# Design review of a minibinder against A8XHQ1

The starting design was an 87-residue minibinder modelled against the protein with UniProt accession A8XHQ1. All structures and outcomes described here were computed predictions, and none was checked by experiment.

Target sequence: MVQIWQMEPYPCGDPRLPHHLFPPKKITPDELSKRTGTLYWKLDTLDQVALAKRLTTLKLEHNFKKEDIFTLDAETTANFDDKIEELFEESSVPFEQARMIIEGSAYYDVEDKNGQWVRIFCEYGDLILIPSNTCFRFTTTPKNFVKMRRFYKEEEGN

Starting design: SKTYRIEIRIEFDSPLEALEKAEIFLIKLAEIAREHGLTIRVEIRETEDGKIEIRFEIEGVSEEVAREIAELIREYFPDAEVEIRKE

Computed backbone of the complex, before any changes:
């Protein structure tokens, strides 16, 4: 079951901590979609044929033509602290994107239309789709390790 | 130490078959990448004659890992065009 929660309004300190409200306010995938347009699926990674068909359908439906495999690991990534800080900067792009966690864990934060932030705790087999022009940011959990597949439409030049 | 860049190009007649077969290969390649910290990029495009080309780009591989990837390519795409360059 995916964990999604309302973030505290002014998260201070280490972004890799949960930063939920007190008490925590959990959010369903349906509420995430209604507030931010962000979609969530849990994929069955044990059945590789079914996984391949599911991802193939996703790529056709959304016209994803580019992807990479991205690793962030405090033990092996050069300049990890600088890189994690850079990745937590708010970003918005004029096309939709998807992320699938294949190892480890990460947080994806998305901003809703009222300027409130929702945090998605992404783990193995989780797939999210972030709509165009949605402000988002990324960090790991305190485990400082994630490997994910990132899906893009045709990117603009450099 | 020496590292290599591998480029793989595969053509298909059908987008559905191409993406499904490439996805199975990507799942297996991701398992290899987990152990070795590989950077992998994939691009899909339509060729001038209407076929679907999928291009894989793998960087920073050792000679041993390059051989492992070559065996996987031979298993899944024996007719793929493969270019290996020393970095």

The binder's first helix lay against a target helix. Binder Leu19, Ile24 and Ile27 made nonpolar contacts along target Gln48 to Leu60, while binder Lys28 and Glu31 hydrogen-bonded to target Gln48. Binder Glu23 formed salt bridges with target Lys59 and Arg149, although it also sat near the like-charged target Glu67.

In the following loop, binder Ala33 and Arg34 reached target Lys147. The binder's second strand then paired with a target strand, with backbone hydrogen bonds joining binder Ile40, Val42 and Ile44 to target Ile69, Glu67 and Lys65, respectively.

## Lys21Ala/Ala22Leu/Ile24Leu

When introduced into this binder, Lys21Ala/Ala22Leu/Ile24Leu was predicted to impair binding severely. Of these first-helix residues, only Ile24 had held a steady contact, with target Ala52. The mutant could not be placed reliably on the target, so its contacts offered no explanation. A disturbed binder fold was one possibility, but no single swap could be blamed. The starting design remained the running best.

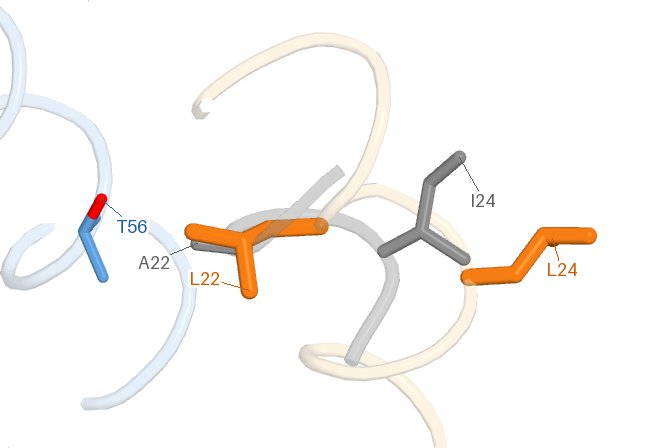
Ile24Leu and Ala22Leu near target Thr56, with the old binder overlaid on the new pose, old side chains in gray, new ones in orange and the target in blue. Throughout, dashed lines are the polar contacts of just the one model drawn; the discussion ignores those that don't recur across predictions.

## Ile24Leu/Glu46Val

Ile24Leu/Glu46Val improved predicted binding. Binder Leu24 kept isoleucine's contact with target Ala52 and also reached target Gln48, while binder Leu19 lost its packing against target Thr56. Position 46, on the second strand, had no lasting contact in either form. Leucine branches farther from the backbone and generally suits helices, which may have helped, though the swaps were not separated. Both were carried forward.

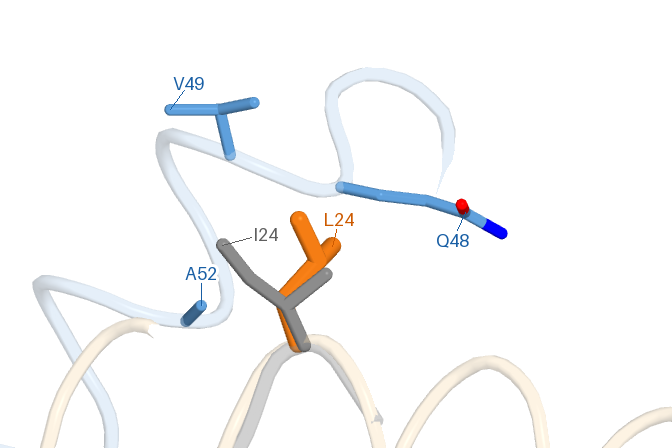
Ile24Leu beside target Gln48, Val49 and Ala52.

## Ala33Met/Val46Glu

Judged against the running best, Ala33Met/Val46Glu conferred greatly diminished binding in the model. The backbone of binder Ala33 had hydrogen-bonded to target Lys147, whereas Val46 had no steady partner. No trustworthy arrangement of the mutant complex emerged, so crowding of the loop by the longer methionine was only a guess. Neither swap was kept.

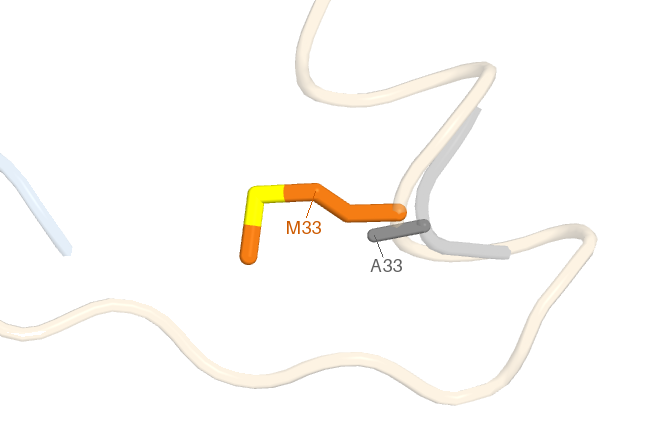
Ala33Met, with the old binder overlaid on the new pose and no target residue near enough to draw.

## Leu38Tyr

For Leu38Tyr, the predicted call was essentially no change in binding. Neither side chain engaged the target from this loop position. Binder Arg34 stopped resting against target Glu103 and Lys147, which suggested that this packing was dispensable. Leucine stayed.

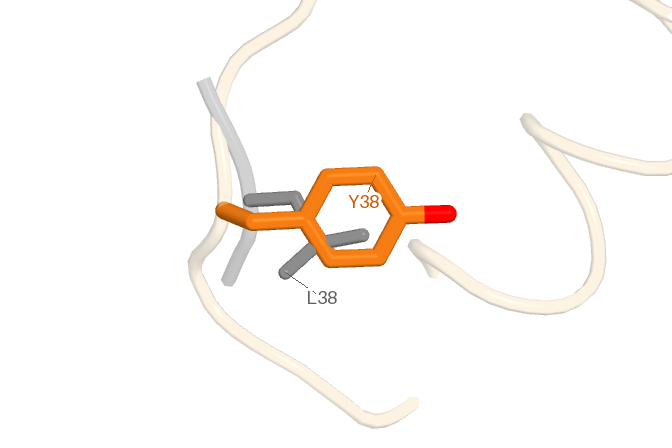
Leu38Tyr, with no target residue within drawing range.

## Arg41Tyr/Val46Glu

For the Arg41Tyr/Val46Glu mutant, computed affinity stayed about level with the running best. On the pairing strand, binder Arg41 had only grazed target Glu67 and Asp68, whereas the tyrosine settled against Asp68. Position 46 still lacked a partner.

Binder Leu19 gained packing against target Thr56 and Lys59, but binder Glu20 lost target Lys53 and Thr56, and binder Leu24 lost target Gln48. These shifts may have cancelled out, and the mutant was set aside.

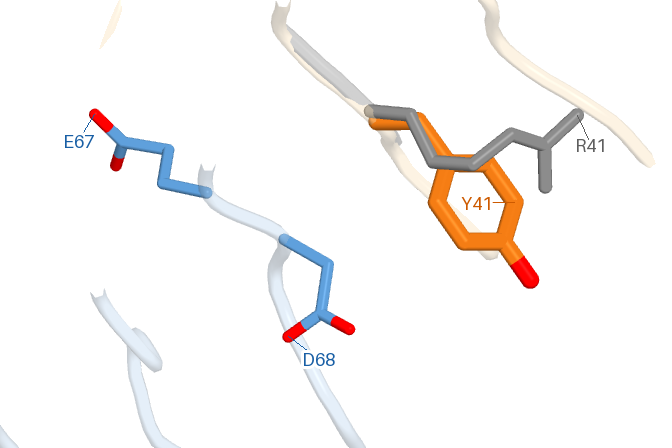
Arg41Tyr beside target Glu67 and Asp68.

## Leu38Val

The Leu38Val mutant was expected to bind far more tightly than the running best. Like leucine, valine made no steady contact with the target. Nearby, however, binder His36 came to rest on target Thr76, and binder Arg34 gave up its packing against target Glu103 and Lys147.

Tyrosine had caused the same Arg34 loss without benefit, so the His36 contact was the more telling difference. A small, beta-branched residue may have shaped the loop in a way that neither larger one did. Val38 was carried forward.

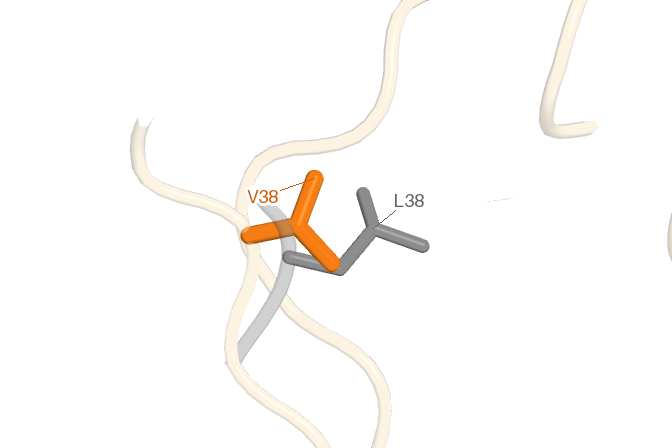
Leu38Val, with no target residue close enough to appear.

## Val38Leu/Val46Glu/Leu72Arg

Introduced together, Val38Leu/Val46Glu/Leu72Arg sharply impaired modelled binding. Binder Leu38 only brushed target Thr71 and Lys147, Glu46 lost valine's faint touch on target Lys65, and position 72 in the second helix stayed out of the interface. Binder His36 left target Thr76, and binder Leu26 left target Arg149.

The result fitted a reversal of the loop change, although a charge at position 72 could also have unsettled the fold. The running best was unchanged.

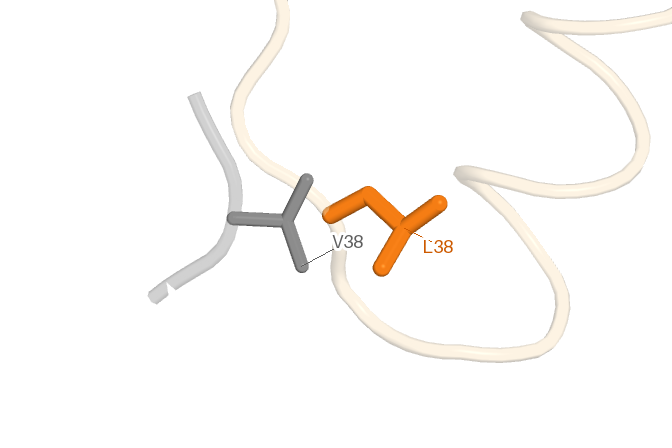
Val38Leu, with no target residue near enough to show.

## Leu26Phe/Val38Leu/Val46Glu

Leu26Phe/Val38Leu/Val46Glu weakened predicted binding. From the first helix, binder Leu26 had lain against target Glu67 and Arg149, and the larger phenylalanine added target Ile69. Binder Leu38 and Glu46 made no steady contacts. Binder His36 again lost target Thr76, and the salt bridge from binder Arg34 to target Glu103 gave way to simple packing.

Losing Val38 plausibly outweighed any benefit from the ring, whose own effect remained unknown. None of these swaps was retained.

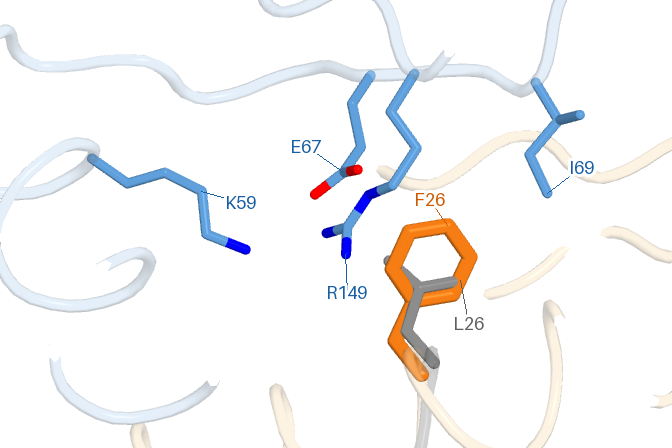
Leu26Phe among target Lys59, Glu67, Ile69 and Arg149.

## Ala30Val/Arg41Tyr/Phe56Trp

Compared with the running best, Ala30Val/Arg41Tyr/Phe56Trp conferred slightly improved predicted binding. In the first helix, binder Ala30 had scarcely reached target Ile69, Ile102 and Lys147, while valine packed against Ile69, a natural hydrophobic match. Binder Tyr41 lay against target Lys66, whose long aliphatic stem can support a ring. Position 56, on the third strand, engaged the target neither before nor after.

The small gain could not be assigned to one swap, and all three were carried forward.

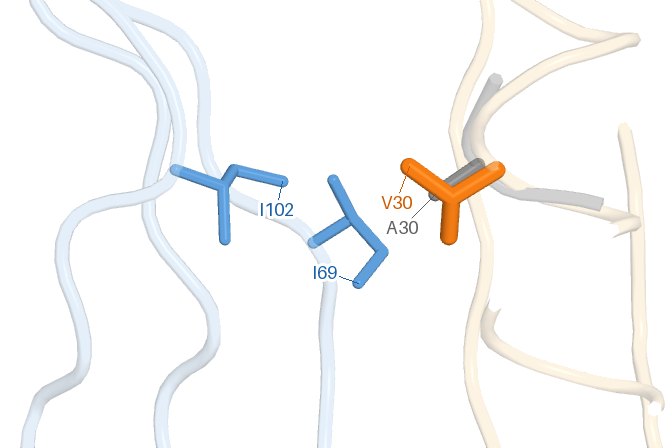
Ala30Val beside target Ile69 and Ile102.

## Leu26Met

The prediction for Leu26Met was that it did little to binding. Binder position 26 exchanged target Arg149 for Ile69, while binder Val30 moved from target Ile69 to Ile102 and Arg149. Binder Arg34 traded its salt bridge with target Glu103 for a hydrogen bond to the backbone of target Ile102, and binder His36 lost target Thr76. The flexible methionine seemed to redistribute contacts without net benefit, and it was not adopted.

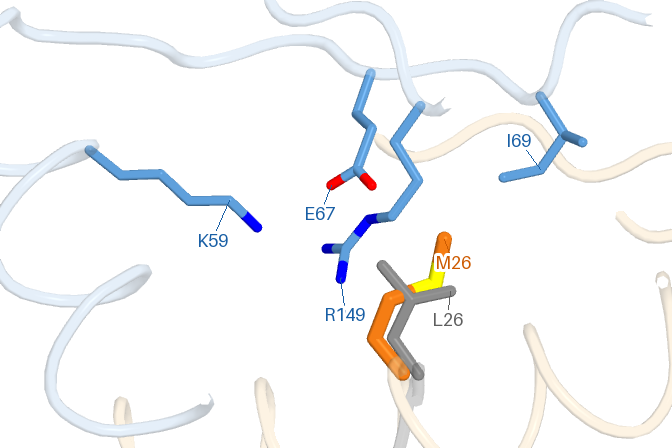
Leu26Met among target Lys59, Glu67, Ile69 and Arg149.

## Ile54Tyr

For the Ile54Tyr mutant, predicted affinity fell relative to the running best. Neither residue made a steady target contact from this third-strand position, but the salt bridge between binder Arg34 and target Glu103 disappeared. That bridge had also vanished with Leu26Met at no evident cost, so it was a weak explanation. The bulky, polar ring may instead have disturbed the binder's own packing. Ile54 stayed.

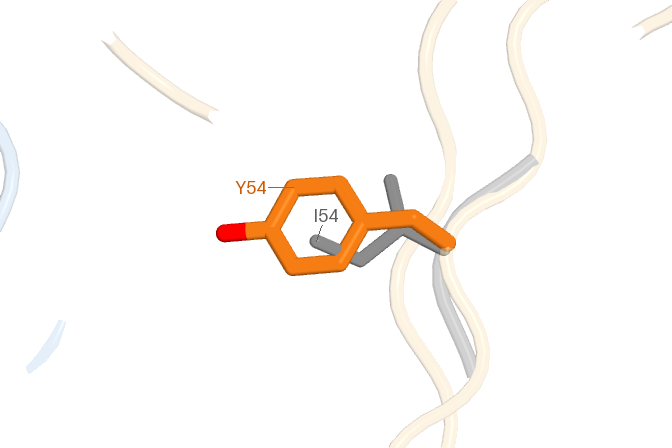
Ile54Tyr, with no target residue in drawing range.

## Leu26Met/Tyr41Arg

The Leu26Met/Tyr41Arg mutant was expected to bind about as well as the running best. Binder Met26 again took target Ile69, with the same shift of binder Val30 and the same loop losses. Binder Arg41 gave up tyrosine's contact with target Lys66 and merely skimmed target Glu67 and Asp68. The resemblance to Leu26Met alone suggested that the tyrosine contributed little. Neither swap was kept.

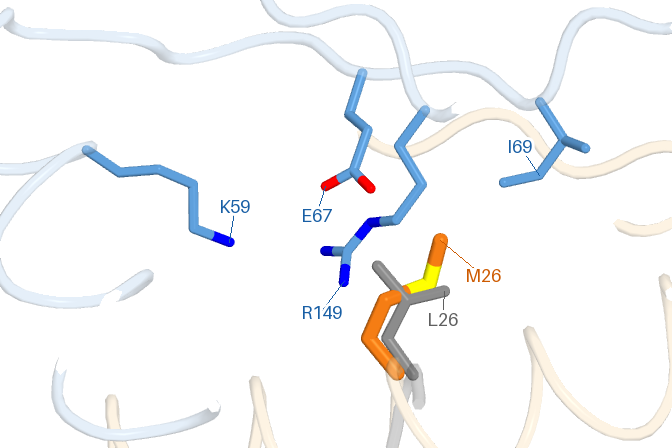
Leu26Met in the double mutant, with target Lys59, Glu67, Ile69 and Arg149.

## Leu26Met/Tyr41Arg/Glu83Thr

When introduced into the binder, Leu26Met/Tyr41Arg/Glu83Thr had no appreciable effect on computed binding. Binder Met26 now spanned target Glu67, Ile69 and Arg149, while binder Arg41 made only glancing contact and His36 again lost target Thr76. Position 83, on the fourth strand, had no steady target partner, and removing its charge appeared unimportant. The running best stood.

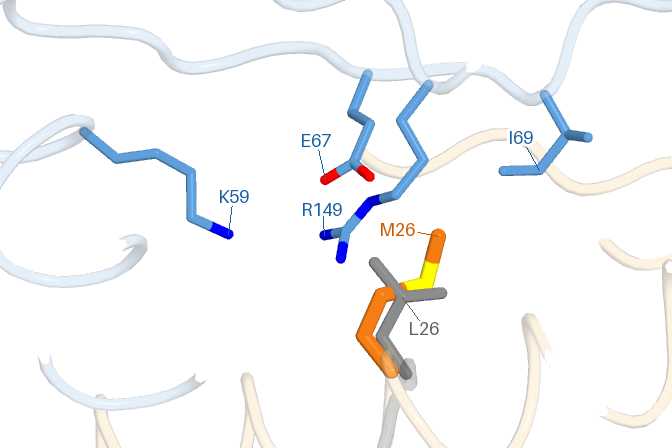
Leu26Met in the triple mutant, with target Lys59, Glu67, Ile69 and Arg149.

## Tyr41His

Tyr41His left predicted binding about the same. The smaller ring rested on target Asp68 instead of Lys66. Binder Leu19 gained packing and a backbone hydrogen bond with target Thr56, while binder Ile44 lost its packing against target Lys65. Position 41 was probably tolerant because its strand paired through the backbone. Tyrosine was retained.

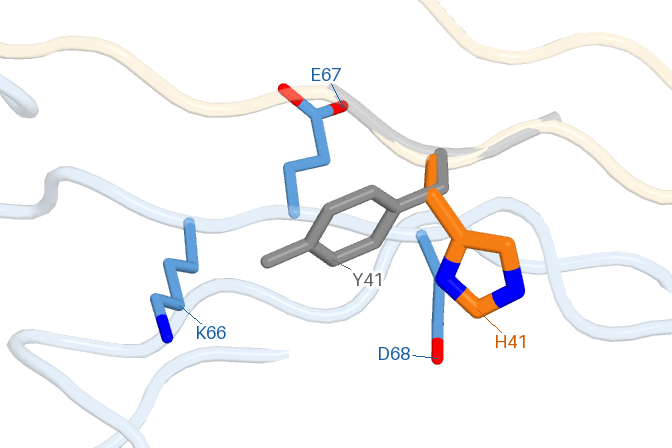
Tyr41His beside target Lys66, Glu67 and Asp68.

## Ile24Leu/Ala30Val/Leu38Val/Arg41Tyr/Glu46Val/Phe56Trp

The best design overall combined these six swaps. It was predicted to bind far better than the starting design, with a confidently modelled interface.

Final design: SKTYRIEIRIEFDSPLEALEKAELFLIKLVEIAREHGVTIYVEIRVTEDGKIEIRWEIEGVSEEVAREIAELIREYFPDAEVEIRKE

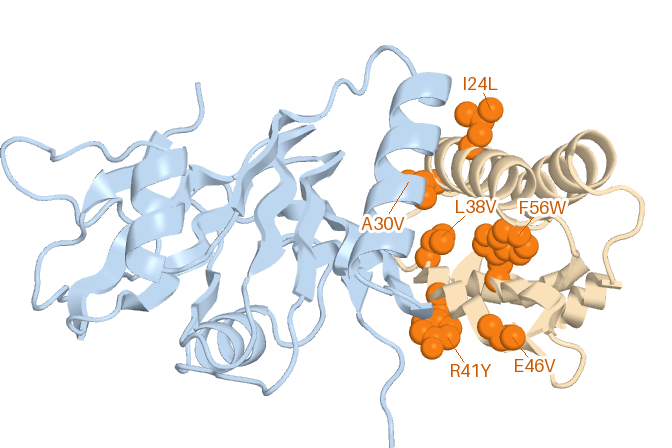
The whole final complex, with the target in pale blue, the binder in pale orange and side chains that differ from the start as orange spheres.

## What this target wants from a binder

The predictions favored a helix and a strand acting together. On the binder helix, aliphatic residues at 19, 24 and 27 covered the target helix, with Glu20 resting on target Lys53 and Thr56. An acid at 23 met target Lys59 and Arg149, and polar side chains at 28 and 31 hydrogen-bonded to target Gln48. Medium-sized hydrophobic residues at 26 and 30 shared the patch around target Ile69 and Arg149, with leucine and methionine about equal at 26.

On the binder strand, positions 40, 42 and 44 kept their backbone pairing with target Ile69, Glu67 and Lys65, a role suited to isoleucine and valine. Position 41 accepted arginine, tyrosine or histidine.

The clearest predicted preference was for valine over leucine or tyrosine at binder position 38, apparently acting through the shape of the loop. The predictions also argued against tyrosine at 54 and, less specifically, against the combinations containing Lys21Ala/Ala22Leu, Ala33Met or Leu72Arg. They favored caution with added bulk or charge even where a side chain made no steady contact with the target.